# Response Regulatory Protein Rrp-1 and a 90-Residue Minibinder: A Study in Substitutions

The target is the response regulatory protein Rrp-1 from an unclassified *Marinomonas*.

Target sequence: MKNNQKVLIIDDDKNSLQILGNFLRDEFEISCAQTGIQGIRKAELYQPDLILLDLLMPYMSGLDTLSQLKKISATKHIPILILYSDTYRKEAYLAIEKGAYDCIRKPFDYLVIETRVKNALNPPAKFNIEESKITIP

Starting binder sequence: GEEYEFLLNVPPSHAEKYERLRREVEKLAKKLDKELKKKYGSAVKKISSMGNPNALQSTMFVEVDGPEKTMEQIRREAYEEAKKAAARVA

Backbone model:
């Protein structure tokens, strides 16, 4: 079923943008940004219903981008899901304190991303438990 | 090794129950960390929790490293305990 909800993906890695877009394009309208600055501009113009934001980006980090989005009146209400690698778990928890809706640990598959995005856009109507698994080398 | 994540969600209509759920999951994680380490030894690396009030969600993390059948049994036991904790709050 086609969904009219809009997702902005902010990540400097073109492969990551393609992977995340492939996970979500069947159900959501997708827009992409490769920098924090471009992401903030697109968030203001595009007015997405949700933002996926990579934590590690050059120049303007995911934490800086998050902080700016939460200061801007037009974008502060948009749920932001942070994508992070385990070595930056502390920074991801700081993102929650700064207003991020959720943090999603890499690596992930499409089911994890789809579920977390859907939960942020349409919070569960009942108590439930969701399970995921990460392989640790 | 593997890390299982159990995300326990509180619906917005019962948002007032979130803090109780967070506390129950925190207590459960501490209890299971002791009990499952005793039962399964070094296969249990760490069991912990994190609250996310923005999403009305409490997560229990179960980090394991051992034989695949042992890790799966630990996962099942942790899941069943998480279900019991959620039921007490719901």
């Amino acid at each position: 079923m086609k969904n009219n909800q809009k997702v902005l993906i902010i990540d400097d890695d073109k492969n990551s943008l393609q992977i995340l877009g492939n996970f979500l394009r069947d159900e959501f309208e997708i827009s992409c940004a490769q920098t924090g600055i471009q992401g903030i501009r697109k968030a203001e113009l595009y007015q997405p219903d949700l933002i996926l934001l990579d934590l590690l980006m050059p120049y303007m980090s995911g934490l800086d981008t998050l902080s700016q989005l939460k200061k801007i009146s037009a974008t502060k209400h948009i749920p932001i899901l942070i994508l992070y690698s385990d070595t930056y778990r502390k920074e991801a928890y700081l993102a929650i304190e700064k207003g991020a809706y959720d943090c999603i640990r890499k690596p992930f598959d499409y089911l994890v991303i789809e579920t977390r995005v859907k939960n942020a856009l349409n919070p569960p109507a009942k108590f439930n438990i969701e399970e995921s698994k990460i392989t640790i080398p | 090794g593997e890390e299982y994540e159990f995300l326990l969600n509180v619906p917005p209509s019962h948002a007032e129950k979130y803090e109780r759920l967070r506390r129950e999951v925190e207590k459960l994680a501490k209890k299971l960390d002791k009990e499952l380490k005793k039962k399964y030894g070094s296969a249990v690396k760490k069991i912990s929790s994190m609250g996310n009030p923005n999403a009305l969600q409490s997560t229990m993390f179960v980090e394991v490293d051992g034989p695949e059948k042992t890790m799966e049994q630990i996962r099942r036991e942790a899941y069943e305990e998480a279900k019991k904790a959620a039921a007490r709050v719901a």

All structures and outcomes here were computed, not measured: a structure prediction model's confidence in each interface stood in for binding.

## The second and third strands

The M50F mutant looked, by prediction, like a better binder than the parent, here the starting design. Residue 50 lies on the binder's second strand, where methionine had touched target Y93. Phenylalanine kept that contact and added target I96. Its broad aromatic face probably suited this largely nonpolar patch better than the slimmer methionine. M50F was carried forward as the new parent.

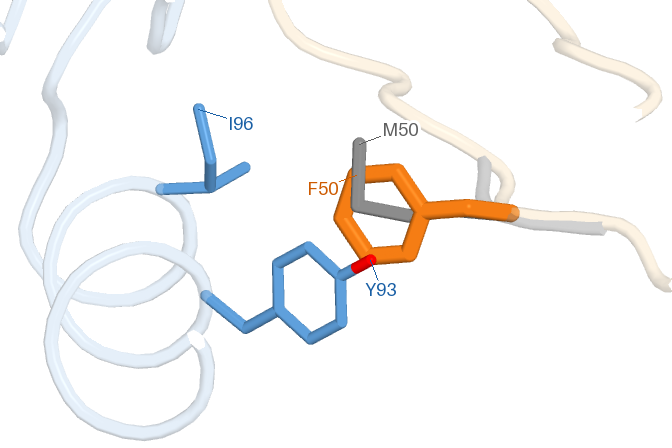
Close-up of M50F, with the old side chain in gray, the new one in orange and target residues Y93 and I96 in blue. These views use one predicted model apiece and draw its polar contacts as dashes; the discussion ignores those that don't recur across predictions.

The complex between the target and the Q57N, A90Q double mutant was predicted to bind more tightly than the parent's. Residue 57 is on the third strand; residue 90 is the binder's last. Q57 had made only a marginal contact with target D102, whereas N57 hydrogen-bonded to it. Q90 touched target F127, as A90 had. Elsewhere, binder S49 and T59 gained hydrogen bonds to target R89 and R116, while binder E5 lost polar contacts with R105 and S132. The new bond to D102 may have helped, but the two substitutions were not separated. Both entered the parent.

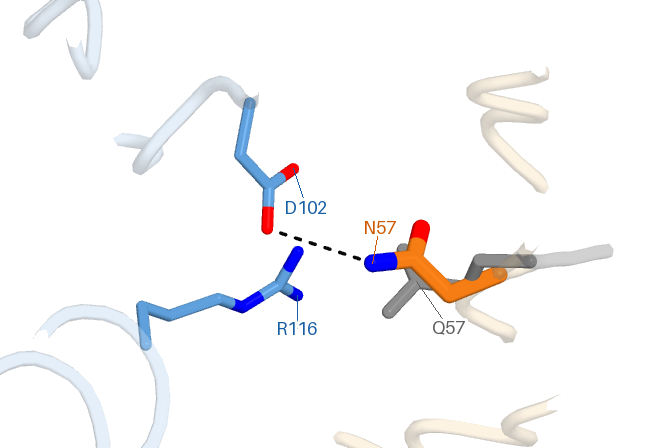
Close-up of Q57N, with target residues D102 and R116.

## The F127 patch and the first strand

For binding to the target, H14Q was predicted to be neutral. Residue 14 sits in the loop after the first strand, and both histidine and glutamine rested against target F127. With that contact preserved, a similar outcome is unsurprising. The parent stayed as it was.

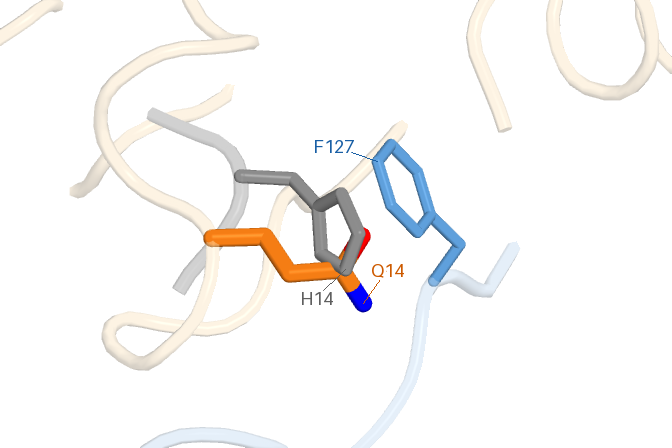
Close-up of H14Q, with target residue F127.

The P11Y, N57Y double mutant looked, by prediction, like a much worse binder than the parent. P11, in the same loop, had touched target A125, K126 and F127; N57 had hydrogen-bonded to target D102. The model could not place the mutant on the target with confidence, so its contacts cannot be read. Two bulky aromatic rings may have been too large for these sites, but the result does not show which substitution did the harm. The parent was retained.

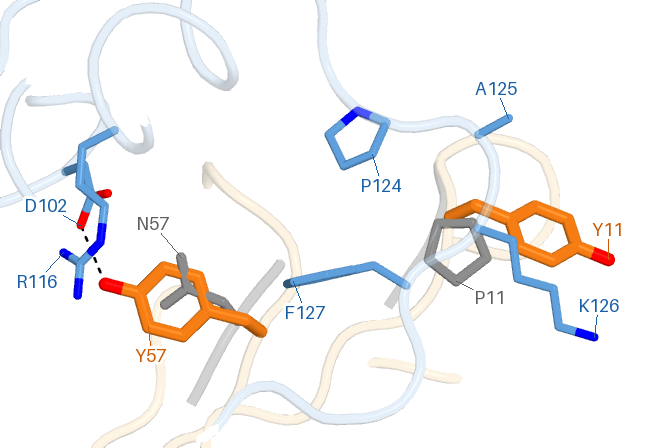
Close-up of P11Y and N57Y, with target residues D102, R116, P124, A125, K126 and F127.

The complex between the target and the N9I mutant was predicted to bind about as tightly as the parent's. N9, on the first strand, paired with target N128 through its backbone, and its side chain hydrogen-bonded to N128 and E130. Isoleucine kept the backbone pairing and the contact with target P124, but replaced the side-chain hydrogen bonds with nonpolar contacts. That added nonpolar surface may have offset the lost polarity. The parent was unchanged.

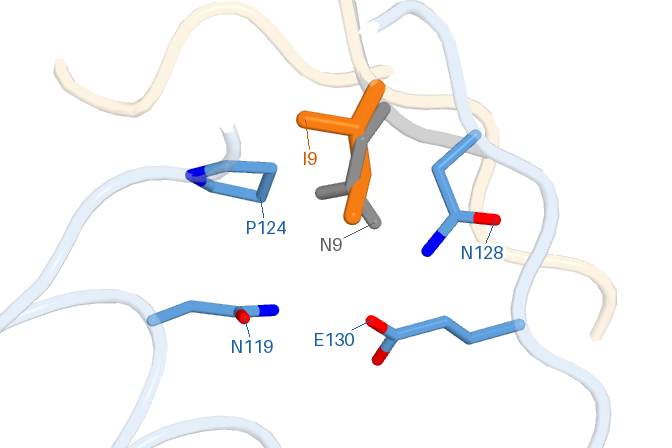
Close-up of N9I, with target residues N119, P124, N128 and E130.

## The Y101 loop and the first strand

For binding to the target, A55Y was predicted to be strongly detrimental. A55 occupies the loop between the binder's second and third strands, where it paired with target Y101 through its backbone and touched Y101 and D102. With tyrosine, the model no longer gave a trustworthy placement. A likely reason is size: a large ring replaced a single methyl group in a close-fitting spot. The parent stood.

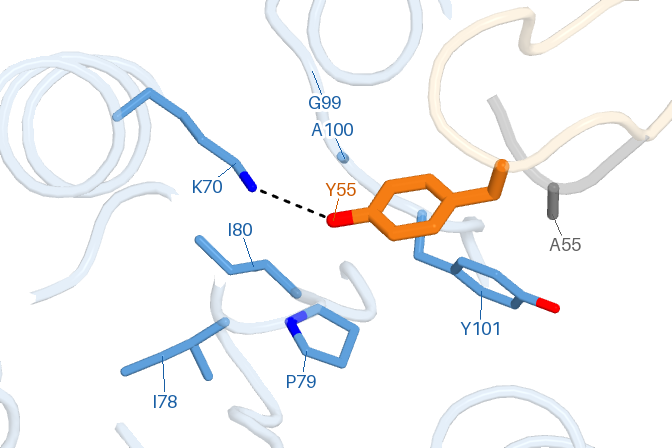
Close-up of A55Y, with target residues K70, I78, P79, I80, G99, A100 and Y101.

The L7A, P53H double mutant looked, by prediction, like neither a better nor a worse binder than the parent. On the first strand, L7 had covered target R116 and E130; A7 lost that side-chain contact but kept its backbone hydrogen bond with E130. In the loop, P53 had rested on target I96, and H53 made only a slight contact there. Several hydrogen bonds elsewhere also disappeared, while binder E3 gained a salt bridge with target R89. The surviving backbone pairing may explain the tolerance, though the separate effects remain unknown. Neither substitution was kept.

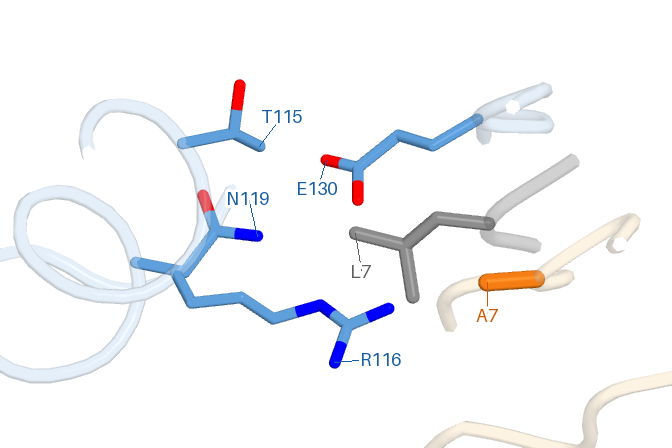
Close-up of L7A, with target residues T115, R116, N119 and E130.

The complex between the target and the L8A mutant was predicted to bind much less tightly than the parent's. L8, also on the first strand, had pressed against target I129. The mutant had no reliable predicted placement. Alanine is too short to supply leucine's nonpolar surface, which may have mattered here. The parent was kept.

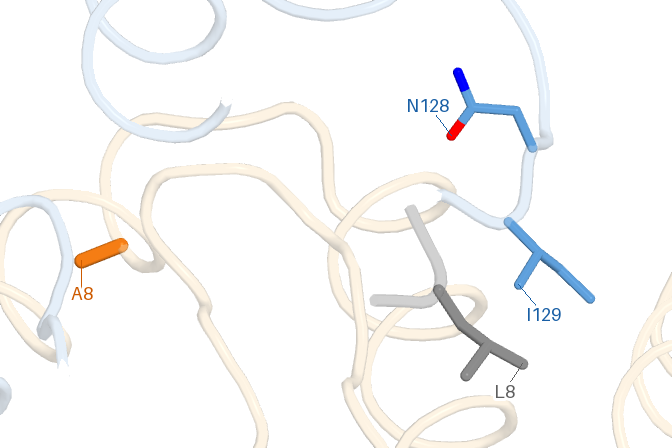
Close-up of L8A, laid onto the earlier design's pose, with target residues N128 and I129.

For binding to the target, P11I with N54R was predicted to be strongly detrimental. I11 kept contact with target A125 and K126 but lost F127. N54, in the loop beside A55, had used its side chain to hydrogen-bond to the backbones of target I96 and A100; R54 kept only the bond to A100 and touched G99 and Y101. Binder N9 also lost its backbone pairing with target N128. The weakened contacts agree with the outcome, but blame cannot be divided between the two substitutions. The parent remained in place.

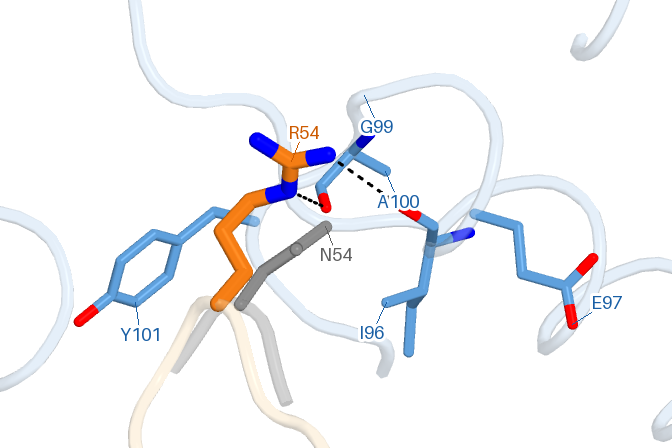
Close-up of N54R, with target residues I96, E97, G99, A100 and Y101.

The G1F mutant looked, by prediction, like a much worse binder than the parent. G1 opens the first strand and paired with target I136 through its backbone. No dependable placement was obtained for the mutant. Phenylalanine's bulk may have been poorly accommodated where glycine had no side chain, although the contacts alone do not prove it. The parent did not change.

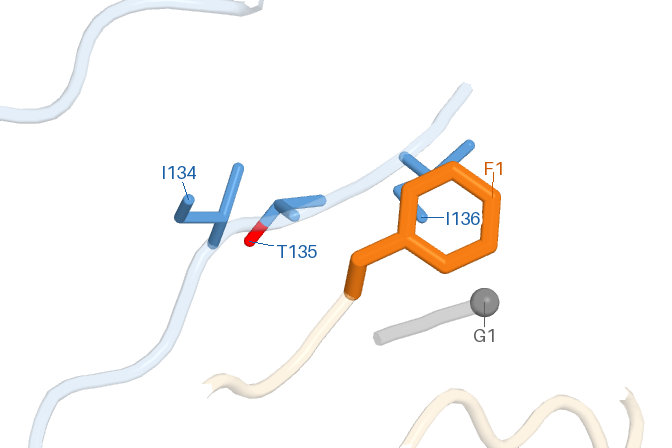
Close-up of G1F, laid onto the earlier design's pose, with target residues I134, T135 and I136.

## From the second strand to the N-terminus

The complex between the target and the S49A mutant was predicted to bind about as tightly as the parent's. S49, next to F50 on the second strand, had hydrogen-bonded to target R89 through its backbone, not its hydroxyl group. A49 showed no steady contact with the target. That single hydrogen bond therefore seemed to contribute little. The parent was retained.

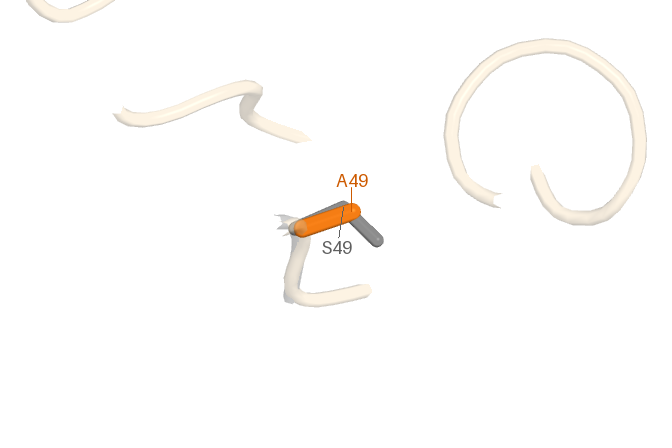
Close-up of S49A, with the old binder laid onto the new pose and no target residue near enough to be drawn.

For binding to the target, A55F was predicted to be strongly detrimental. The parent's A55 still paired with target Y101 and touched D102. Once again, the model gave no confident placement. Phenylalanine resembles tyrosine without the hydroxyl group, so the shared bulk of the two rings is a more likely problem than polarity. A55 stayed in the parent.

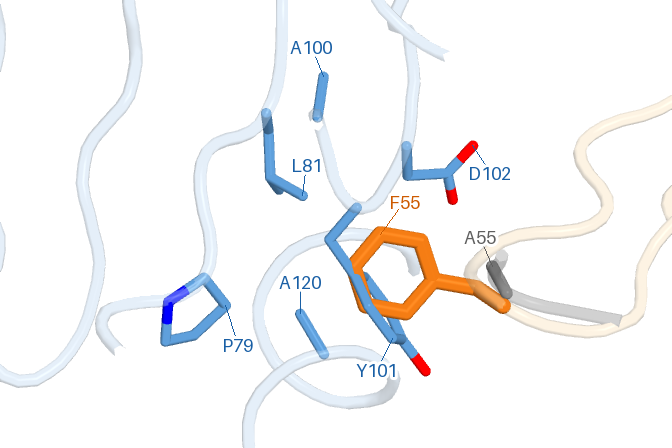
Close-up of A55F, laid onto the earlier design's pose, with target residues P79, L81, A100, Y101, D102 and A120.

The E2D, H14W double mutant looked, by prediction, like neither a better nor a worse binder than the parent. On the first strand, E2 had touched target K133 and hydrogen-bonded to T135. D2 kept both contacts and added a salt bridge with K133. W14, however, lost steady contact with the target, and binder V10 and K17 also moved off F127. Gains and losses may have balanced, but the pair cannot be untangled. The parent was unaltered.

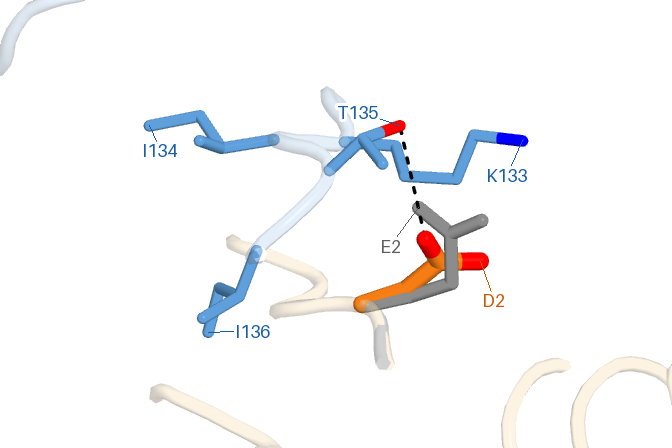
Close-up of E2D, with the old binder laid onto the new pose and target residues K133, I134, T135 and I136.

The complex between the target and the E2V mutant was predicted to bind more tightly than the parent's. V2 still rested on target K133 but gave up the hydrogen bond to T135. Elsewhere, binder F6 reached target I129, and binder E68 formed a salt bridge with K133. A small nonpolar side chain appeared to suit position 2, perhaps leaving K133's charge to E68. E2V joined the parent.

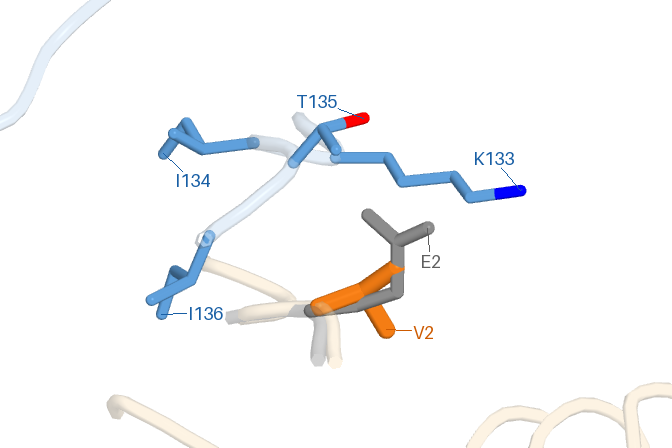
Close-up of E2V, with target residues K133, I134, T135 and I136.

## The first strand, the Y101 loop and the first helix

For binding to the target, N9T was predicted to be detrimental. T9 preserved the backbone pairing with target N128, a side-chain hydrogen bond to N128 and the contact with P124, but lost the bond to E130. Binder F6 also left target I129. Threonine lacked asparagine's second polar contact and offered less nonpolar surface than the isoleucine tried earlier, which may explain the difference. N9 was kept.

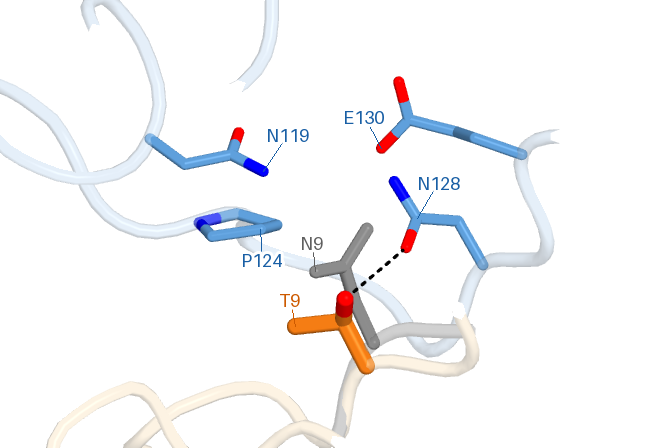
Close-up of N9T, with target residues N119, P124, N128 and E130.

The N54R mutant looked, by prediction, like a worse binder than the parent. Here, without a change at position 11, R54 kept the hydrogen bonds to the backbones of target I96 and A100 and touched G99 and Y101. Yet binder F50 lost contact with target Y84 and I96, and binder N52 with D102. The longer, charged arginine may have disturbed its neighbors despite its own good contacts. N54 remained in the parent.

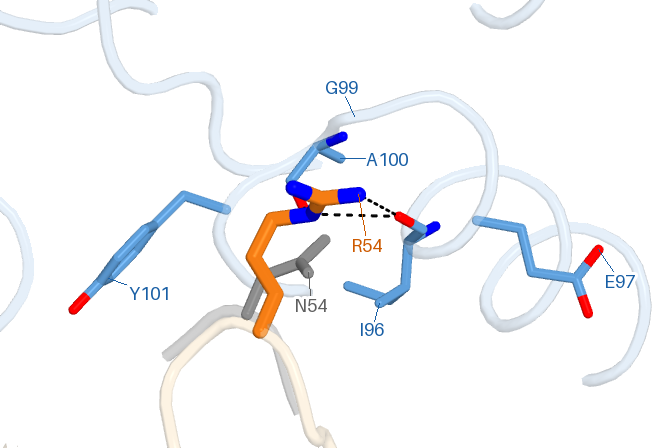
Close-up of N54R, with target residues I96, E97, G99, A100 and Y101.

The complex between the target and the K17A mutant was predicted to bind much less tightly than the parent's. K17, on the first helix, had laid its long side chain against target F127; alanine is far shorter, and the model found no confident placement. Losing this one contact does not fully explain so large a drop, since E2D with H14W had lost it too without a penalty. K17 was kept.

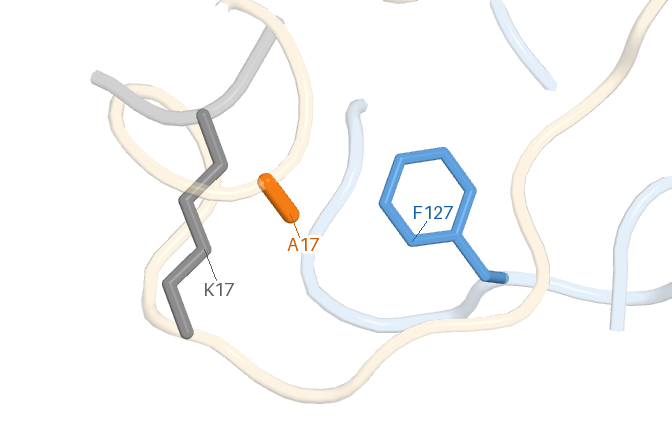
Close-up of K17A, with target residue F127.

## The final complex

The best design was the E2V mutant, which also carried M50F, Q57N and A90Q. It was predicted to bind far better than the starting design.

Final binder sequence: GVEYEFLLNVPPSHAEKYERLRREVEKLAKKLDKELKKKYGSAVKKISSFGNPNALNSTMFVEVDGPEKTMEQIRREAYEEAKKAAARVQ

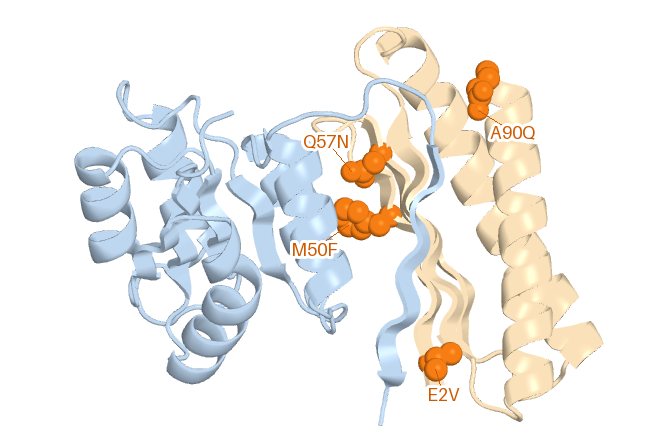
The whole final complex, with the target in pale blue, the binder in pale orange and the side chains that differ from the start as orange spheres.

## What this target wants from a binder

The predictions favored a binder whose first strand pairs along target residues N128 to I136. On that strand, position 1 called for glycine rather than a bulky ring, and position 8 for a large nonpolar side chain against target I129. Position 2 favored valine over glutamate. Position 9 accepted asparagine or isoleucine but not threonine. Position 7 seemed more forgiving, though alanine was tested there only alongside P53H.

On the second strand, an aromatic side chain at position 50 suited the patch around target Y93 and I96. In the neighboring loop, the predictions favored a small residue at position 55, where both large rings failed, and asparagine at position 54 rather than arginine. Asparagine at position 57 could reach target D102, but its benefit was never separated from that of A90Q.

Around target F127, lysine at position 17 was favored over alanine, while position 14 tolerated glutamine and, in company with E2D, tryptophan. Proline at position 11 is the cautious choice: both replacements came with large predicted losses, but each was paired with another substitution.

The broader lesson is to fill the nonpolar patches, keep the strand pairing and avoid bulk in the tight loop. A new contact is not proof of a gain, nor a lost one of harm; the whole interface has to be weighed.